A lone tryptophan sits near the C terminus of the target, a rhamnose-binding lectin-like protein from the oyster Ostrea edulis, in a tail of aromatic and leucine side chains. Facing it is a helical minibinder of 85 residues.

Target sequence: MKFSMMLDICLFATMIYLSAEQGPPRLAIEICENEQATIRCGGERILVESARYGQTRGNRCGTEAYGDCERNVTNIVKGLCNNKATCQIQPVQLFADPCPGTVKYAKVVYVCLFWLF

Starting binder: LRERASKISLPKRRRIKREVERDPDFRLFSPNDQNEILMLAGYYVFYGGEEGVEVFIRQVSLYKSFSPRQRRQKWAVFRFGERLR

Here is the predicted structure of the unmutated complex.
Amino acid sequence: MKFSMMLDICLFATMIYLSAEQGPPRLAIEICENEQATIRCGGERILVESARYGQTRGNRCGTEAYGDCERNVTNIVKGLCNNKATCQIQPVQLFADPCPGTVKYAKVVYVCLFWLF
Amino acid sequence: LRERASKISLPKRRRIKREVERDPDFRLFSPNDQNEILMLAGYYVFYGGEEGVEVFIRQVSLYKSFSPRQRRQKWAVFRFGERLR
């Protein structure tokens, strides 16, 4: 039952997506903990797909942390940014620190969507 | 992509919104989750064009034949929806 119903939902989404072929691009931004950034969708609206805060594999902000240095902050960023044209993010102000002493960054994955309603 | 939205009439758009908002399970979601569901519904209709509208309406009709538990499961999947490229 559960698997069959999930298949129906996946088939519906797949049929819609295939009809569109070129949906909005998935965008990403990385923000060092000591920085701020603004997500801007112009005349469209932000839909956050996922957001994580930590240091898992090294990047321009620092090196990979020992142990578990990652926090899922998706719901926080969705509450802040969804359905807005622009959204400012300051990770140190917004997110709990998963690993003090390590330079961290936030990664936000989002799309810009036309608001139909 | 924008041309597809212009081909979807205001009555059809209002009907889709009403069908989503009138669902008893929709009212149980937080305001942030409700907003995301509406954004996703708009996305599927906008990028699916006229075909997307008809598919969405059929899925809503099929959805209403499910038990309350099944309906909540469908909304959870719809809310977190996966996109394929």

Every structure here, and every gain, loss or tie in binding, is a computational estimate rather than a measurement. Each design makes replacements in the template, the best binder so far, and is compared with it.

## Design 1: Lys17Val

Does Lys17Val weaken binding? Prediction: yes, it does.

Lys17, in the binder's second helix, rests against target Phe117. With valine, no reliable pose emerges. Lysine's long hydrocarbon stem may reach a ring that valine cannot.

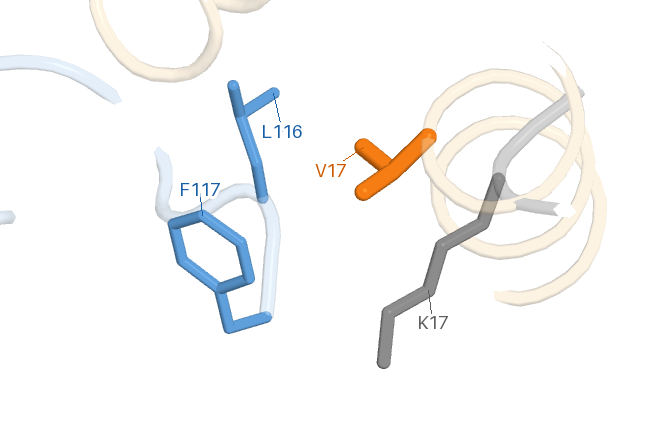
Lys17Val near target Leu116 and Phe117, with the old side chain gray, the new one orange and target residues blue. These views use one predicted model apiece and draw its polar contacts as dashes; a bond that most other predictions lack is treated as absent in the text.

## Design 2: Met39Asp

Is Met39Asp affinity-enhancing, affinity-reducing or affinity-neutral? Prediction: affinity-reducing.

From the fourth helix, Met39 nestles among target Arg45, Leu47, Asn82, Asn83 and Trp115. The aspartate variant cannot be placed confidently, probably because a short, charged group suits this partly greasy hollow poorly.

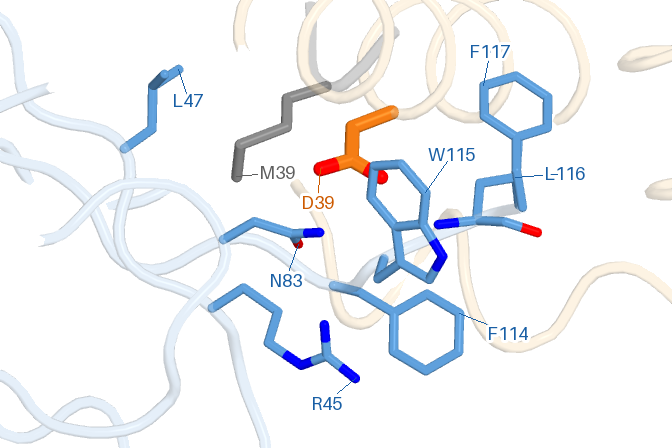
Met39Asp laid onto the template's pose, near target Arg45, Leu47, Asn83 and Trp115.

## Design 3: Arg13Val

Would Arg13Val make a stronger or weaker binder? Prediction: weaker.

Arg13, in the second helix, lies against target Leu116 and hydrogen-bonds to its backbone. Valine has neither that reach nor a side-chain donor, and the pose becomes uncertain.

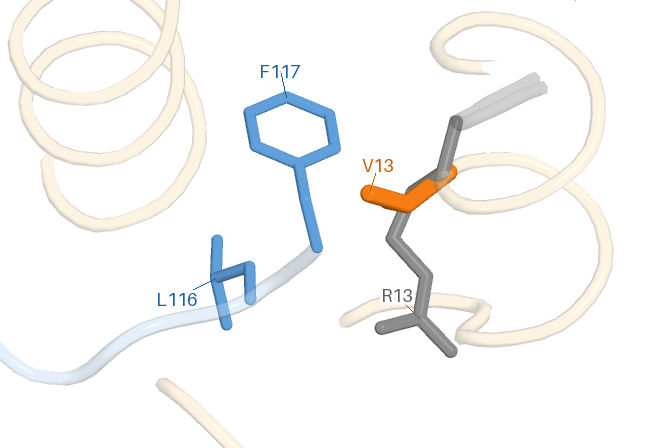
Arg13Val beside target Leu116 and Phe117.

## Design 4: Arg13Tyr

How does Arg13Tyr affect the thermodynamic favourability of binding? Prediction: it goes down.

Tyrosine is large and can donate a hydrogen bond, yet no dependable pose results. The contact with target Leu116 may need arginine's flexibility or charge.

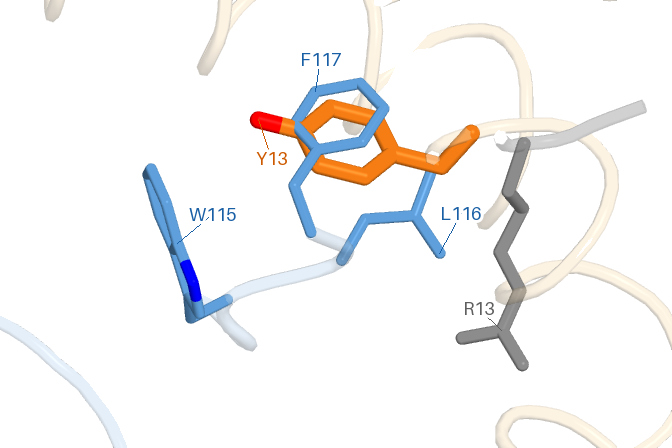
Arg13Tyr laid onto the template's pose, near target Trp115, Leu116 and Phe117.

## Design 5: Glu36Arg

Is the Glu36Arg variant a poorer binder than the template? Prediction: yes, it is poorer.

Glu36, in the fourth helix, touches target Leu47 and forms a salt bridge with target Lys78. Arginine would set positive against positive, a likely reason the model finds no convincing arrangement.

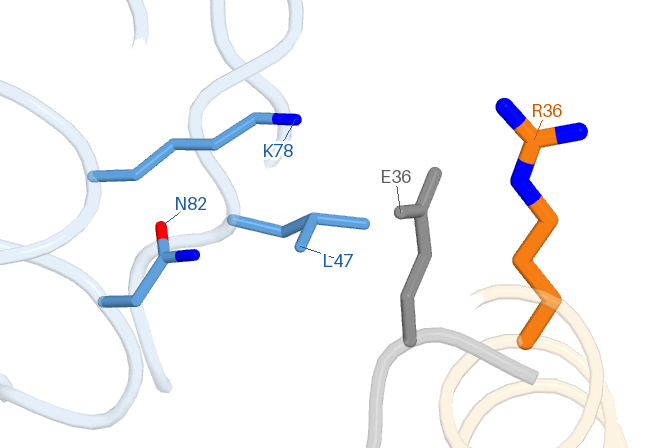
Glu36Arg near target Leu47, Lys78 and Asn82.

## Design 6: Asn35Leu

Does Asn35Leu weaken binding? Prediction: no, it strengthens it.

Asn35, in the fourth helix, hydrogen-bonds to target Asn83. Leucine gives up that bond but lies against target Asn82, Asn83 and Trp115. The pose shifts, and binder Tyr44 leaves target Ile16. Covering the tryptophan plausibly outweighs these losses. This design becomes the template.

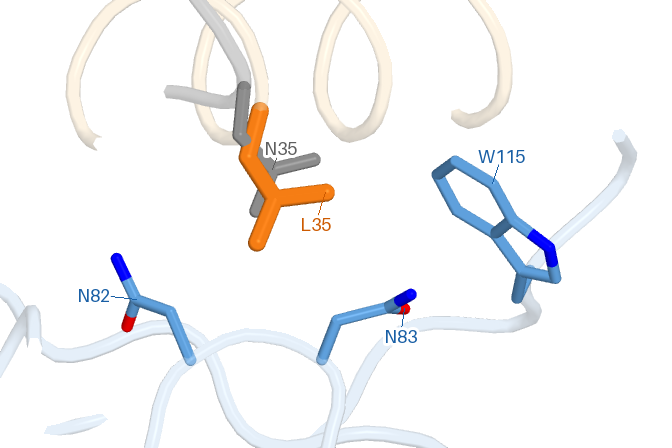
Asn35Leu against target Asn82, Asn83 and Trp115.

## Design 7: Phe78Met, Glu82Lys, Leu84Arg

Do Phe78Met, Glu82Lys and Leu84Arg together enhance affinity, reduce it or leave it alone? Prediction: they are affinity-neutral.

Binder Phe78, in a loop, and Glu82, in the last helix, have no steady partners. In a shifted pose, Met78 meets target Met15 and makes a backbone hydrogen bond to target Ser19, while Lys82 brushes target Ala20. Arg84 loses leucine's faint touch on target Ala20 and Glu21. New contacts evidently need not mean improvement, and the template stays.

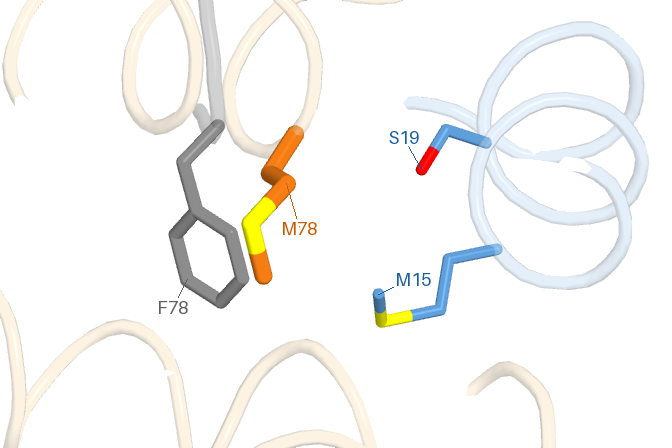
Phe78Met near target Met15 and Ser19, with the old binder laid onto the new pose.

## Design 8: Phe78Ile

With Phe78Ile, is the binder stronger or weaker? Prediction: neither; it is comparable.

The pose moves, but neither side chain holds the target steadily, which may explain the tolerance.

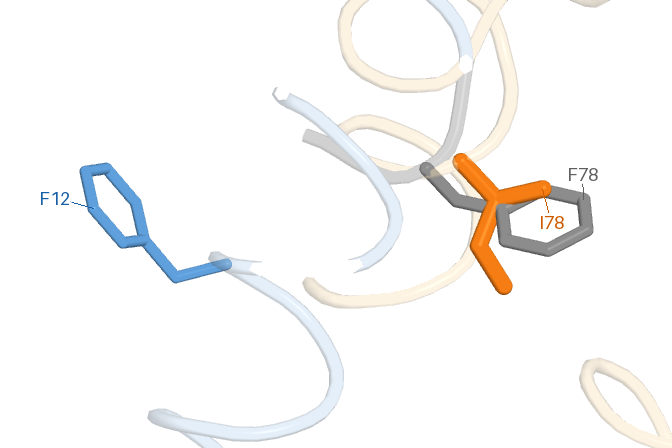
Phe78Ile near target Phe12.

## Design 9: Leu84Ala

What does Leu84Ala do to the favourability of binding? Prediction: it is essentially unaffected.

Binder Leu84 only grazes target Ala20 and Glu21. Alanine lets go as the pose shifts, suggesting that this contact contributes little.

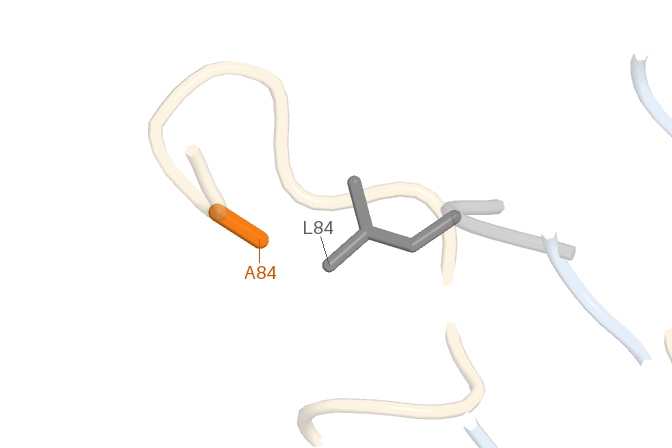
Leu84Ala with the old binder laid onto the new pose and no target residue close enough to draw.

## Design 10: Leu35Ser, Glu36Ala, Leu38Val

Do Leu35Ser, Glu36Ala and Leu38Val give a poorer binder than the template? Prediction: yes, a far poorer one.

Both leucines cover target Trp115, and Glu36 pairs with target Lys78. Shortening them all leaves no trustworthy pose. Lost packing and lost charge pairing could each matter, but their shares cannot be separated.

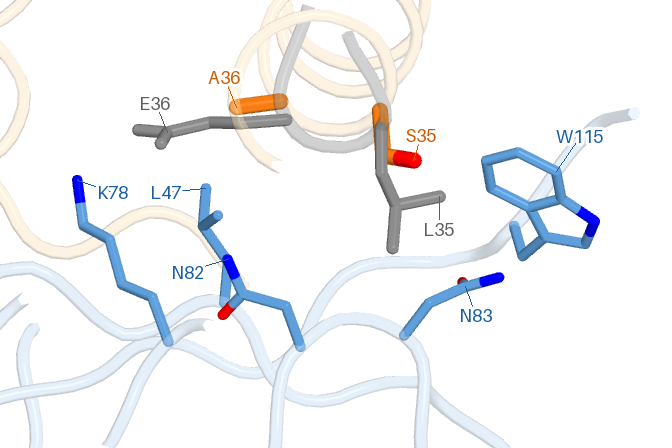
Glu36Ala and Leu35Ser laid onto the template's pose, near target Leu47, Lys78, Asn83 and Trp115.

## Design 11: Val77Phe

Does Val77Phe weaken binding? Prediction: no, binding looks unaffected.

Val77, in the sixth helix, skims target Ile16. Phenylalanine meets target Phe12 instead, and the shifted pose brings binder Phe80 onto target Leu47. These added contacts yield no clear benefit, so the template stays.

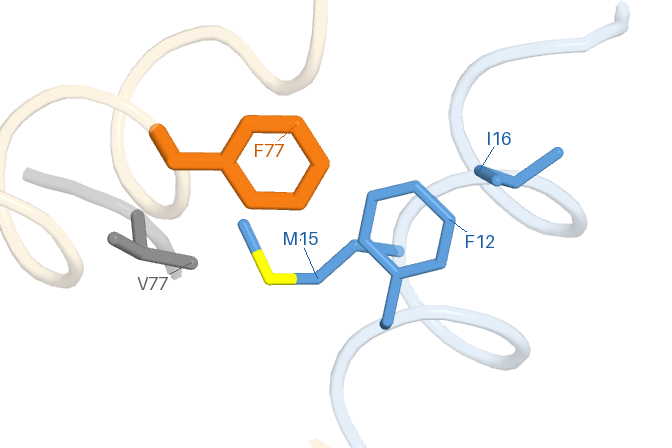
Val77Phe near target Phe12, Met15 and Ile16.

## Design 12: Glu36Lys

How would you categorise the effect of Glu36Lys on affinity? Prediction: strongly affinity-reducing.

The salt bridge to target Lys78 is again exchanged for like charges, and the model settles on no pose. Together with Glu36Arg, this points to a preference for an acid here.

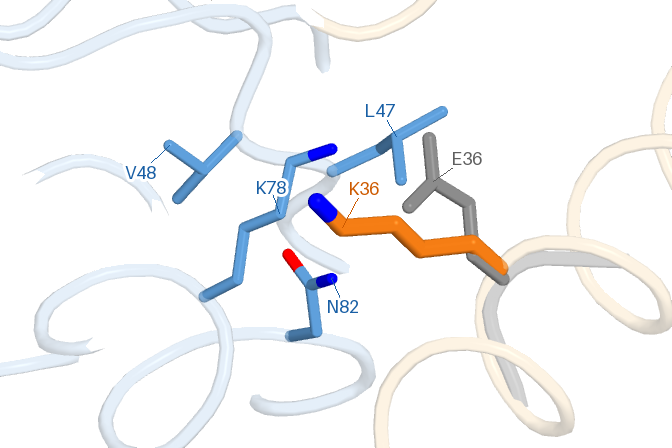
Glu36Lys laid onto the template's pose, near target Leu47, Lys78 and Asn82.

## Design 13: Gly42Ile

Would you call the Gly42Ile variant stronger or weaker? Prediction: much weaker.

Gly42, in the fourth helix, lightly touches target Leu116 and Phe117. With isoleucine, the placement is unreliable. Having no side chain may be what leaves room for the target's tail.

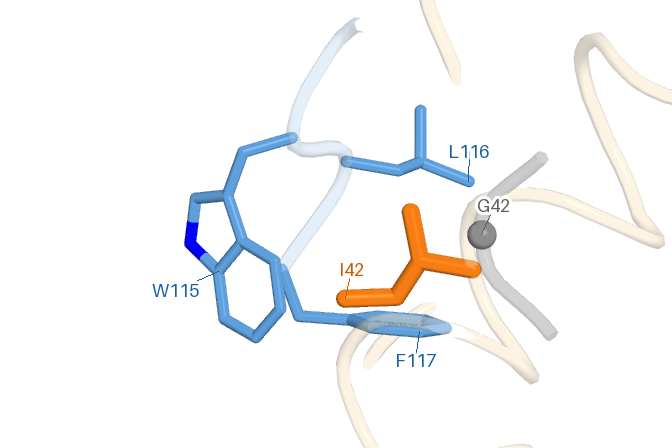
Gly42Ile laid onto the template's pose, near target Trp115, Leu116 and Phe117.

## Design 14: Ala41Arg, Phe46Trp, Leu62Lys

How do Ala41Arg, Phe46Trp and Leu62Lys affect the favourability of binding? Prediction: it falls sharply.

In the fourth helix, Ala41 contacts target Phe117 and Phe46 contacts target Phe114; Leu62, in the fifth, contacts target Phe12. No credible pose survives. Added charge or bulk at these nonpolar contacts may be responsible, though no single replacement can be blamed.

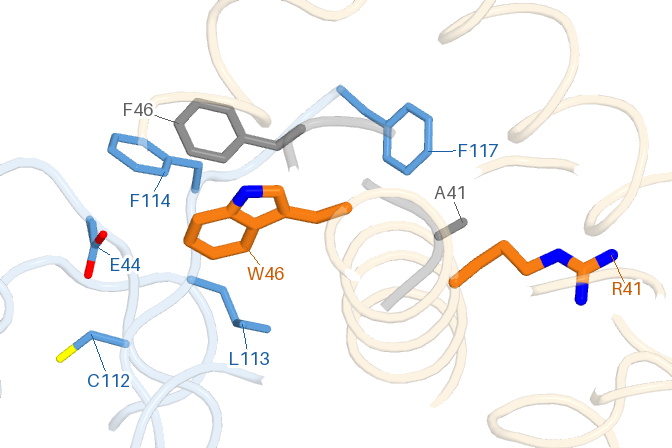
Phe46Trp and Ala41Arg near target Leu113, Phe114 and Phe117.

## Design 15: Arg13Tyr

On the Leu35 template, does Arg13Tyr make a poorer binder? Prediction: yes, it does.

Here Arg13 leans on target Leu116 without the hydrogen bond. Tyrosine only brushes target Phe117, in a different pose, so arginine's value may extend beyond that bond.

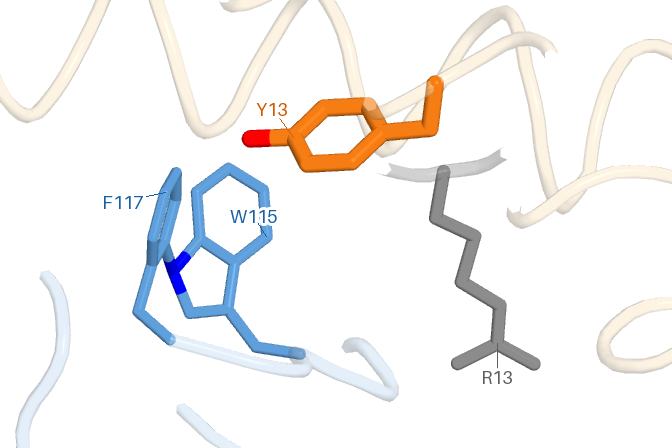
Arg13Tyr near target Trp115 and Phe117, with the old binder laid onto the new pose.

## Design 16: Ala41Leu, Tyr47Arg, Val60Arg

Do Ala41Leu, Tyr47Arg and Val60Arg weaken binding? Prediction: no, they strengthen it.

Leu41 keeps alanine's contact with target Phe117. Binder Tyr47, in the fourth helix, only skims target Gln22 and Pro24, whereas arginine hydrogen-bonds to the backbone of target Leu18, Glu21 and Gln22. Position 60, in the fifth helix, has no steady partner either way.

As the pose shifts, binder Arg14 engages target Phe117 and binder Ile16 releases it. The new hydrogen bonds may help, but the credit belongs to the set, which all passes into the template.

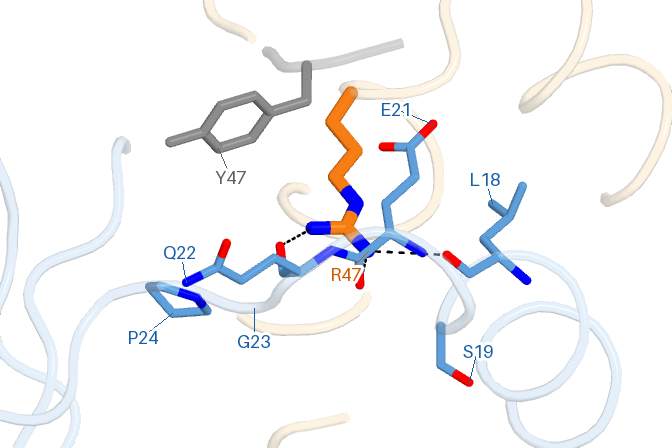
Tyr47Arg near target Leu18, Glu21, Gln22 and Pro24.

## Design 17: Arg13Val

On this template, is Arg13Val affinity-enhancing, affinity-reducing or affinity-neutral? Prediction: strongly affinity-reducing.

Arg13 once more both touches target Leu116 and bonds to its backbone. Valine leaves the pose unresolved, suggesting that the newer contacts cannot substitute.

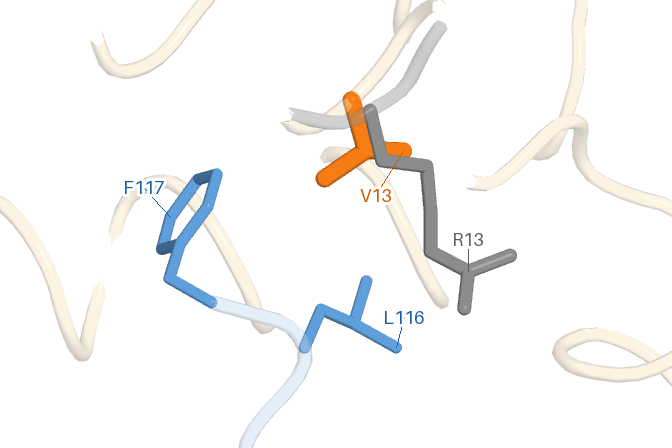
Arg13Val beside target Leu116 and Phe117.

## Design 18: Ile16Val

Would Ile16Val give a stronger or weaker binder? Prediction: stronger.

Binder Ile16, in the second helix, now lacks a steady contact, while valine settles against target Phe117. In the shifted pose, binder Arg2 bonds to the backbone of target Gly43, binder Ala5 and Tyr43 meet target Phe114, and binder Arg14 releases the tail. The smaller side chain may allow better seating, although isoleucine also reached Phe117 at the start. Val16 joins the template.

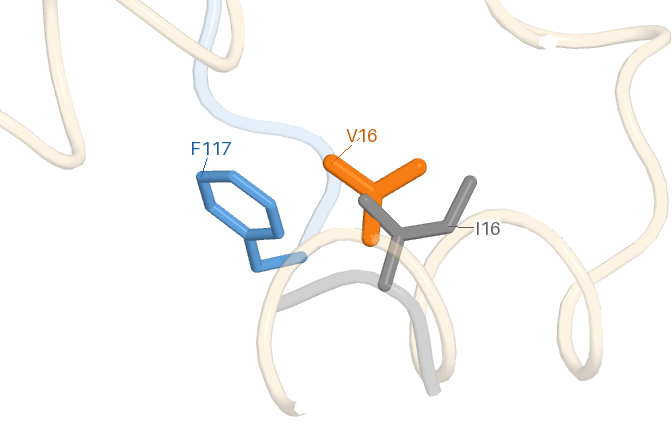
Ile16Val against target Phe117.

## Design 19: Arg13Tyr, Leu35Asp, Met39Tyr

What happens to the favourability of binding with Arg13Tyr, Leu35Asp and Met39Tyr? Prediction: it drops steeply.

Arg13 holds target Leu116, while Leu35 and Met39 flank target Trp115. The variant has no reliable pose. Arg13Tyr is already unfavourable alone in earlier templates; charge at 35 and a rigid ring at 39 may add to the cost.

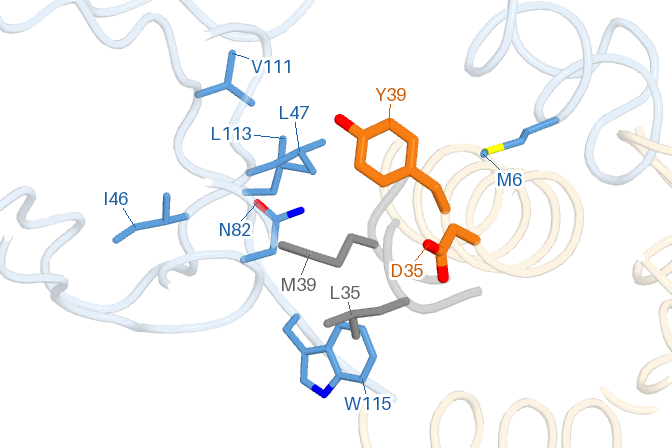
Met39Tyr and Leu35Asp laid onto the template's pose, near target Leu47, Asn82 and Trp115.

## What the target wants

The best binder is design 18, carrying Ile16Val, Asn35Leu, Ala41Leu, Tyr47Arg and Val60Arg. It is predicted to bind far better than the start, with a confidently modelled interface.

Final binder: LRERASKISLPKRRRVKREVERDPDFRLFSPNDQLEILMLLGYYVFRGGEEGVEVFIRQRSLYKSFSPRQRRQKWAVFRFGERLR

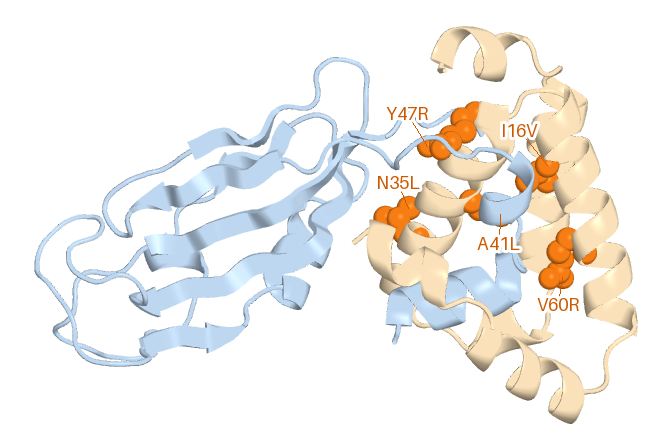
The final complex, with the target pale blue, the binder pale orange and side chains that differ from the start as orange spheres.

The predictions favor nonpolar cover around target Trp115, supplied by binder Leu35, Leu38 and Met39, next to an acid at binder position 36 that pairs with target Lys78. At the tail's tip, they favor the long Arg13 on target Leu116, and the small Val16 and the stem of Lys17 on target Phe117, with glycine at binder position 42 apparently leaving room.

Leu41 and Arg47 are supported only as part of a set, and their partners change: in the final model they lie against target Leu11 and Phe114, respectively. Binder positions 77, 78, 82 and 84 tolerate the replacements tried without predicted gain.

The predictions argue against positive charge at binder position 36, aspartate at 39, bulk at 42, valine at 17, and valine or tyrosine in place of Arg13.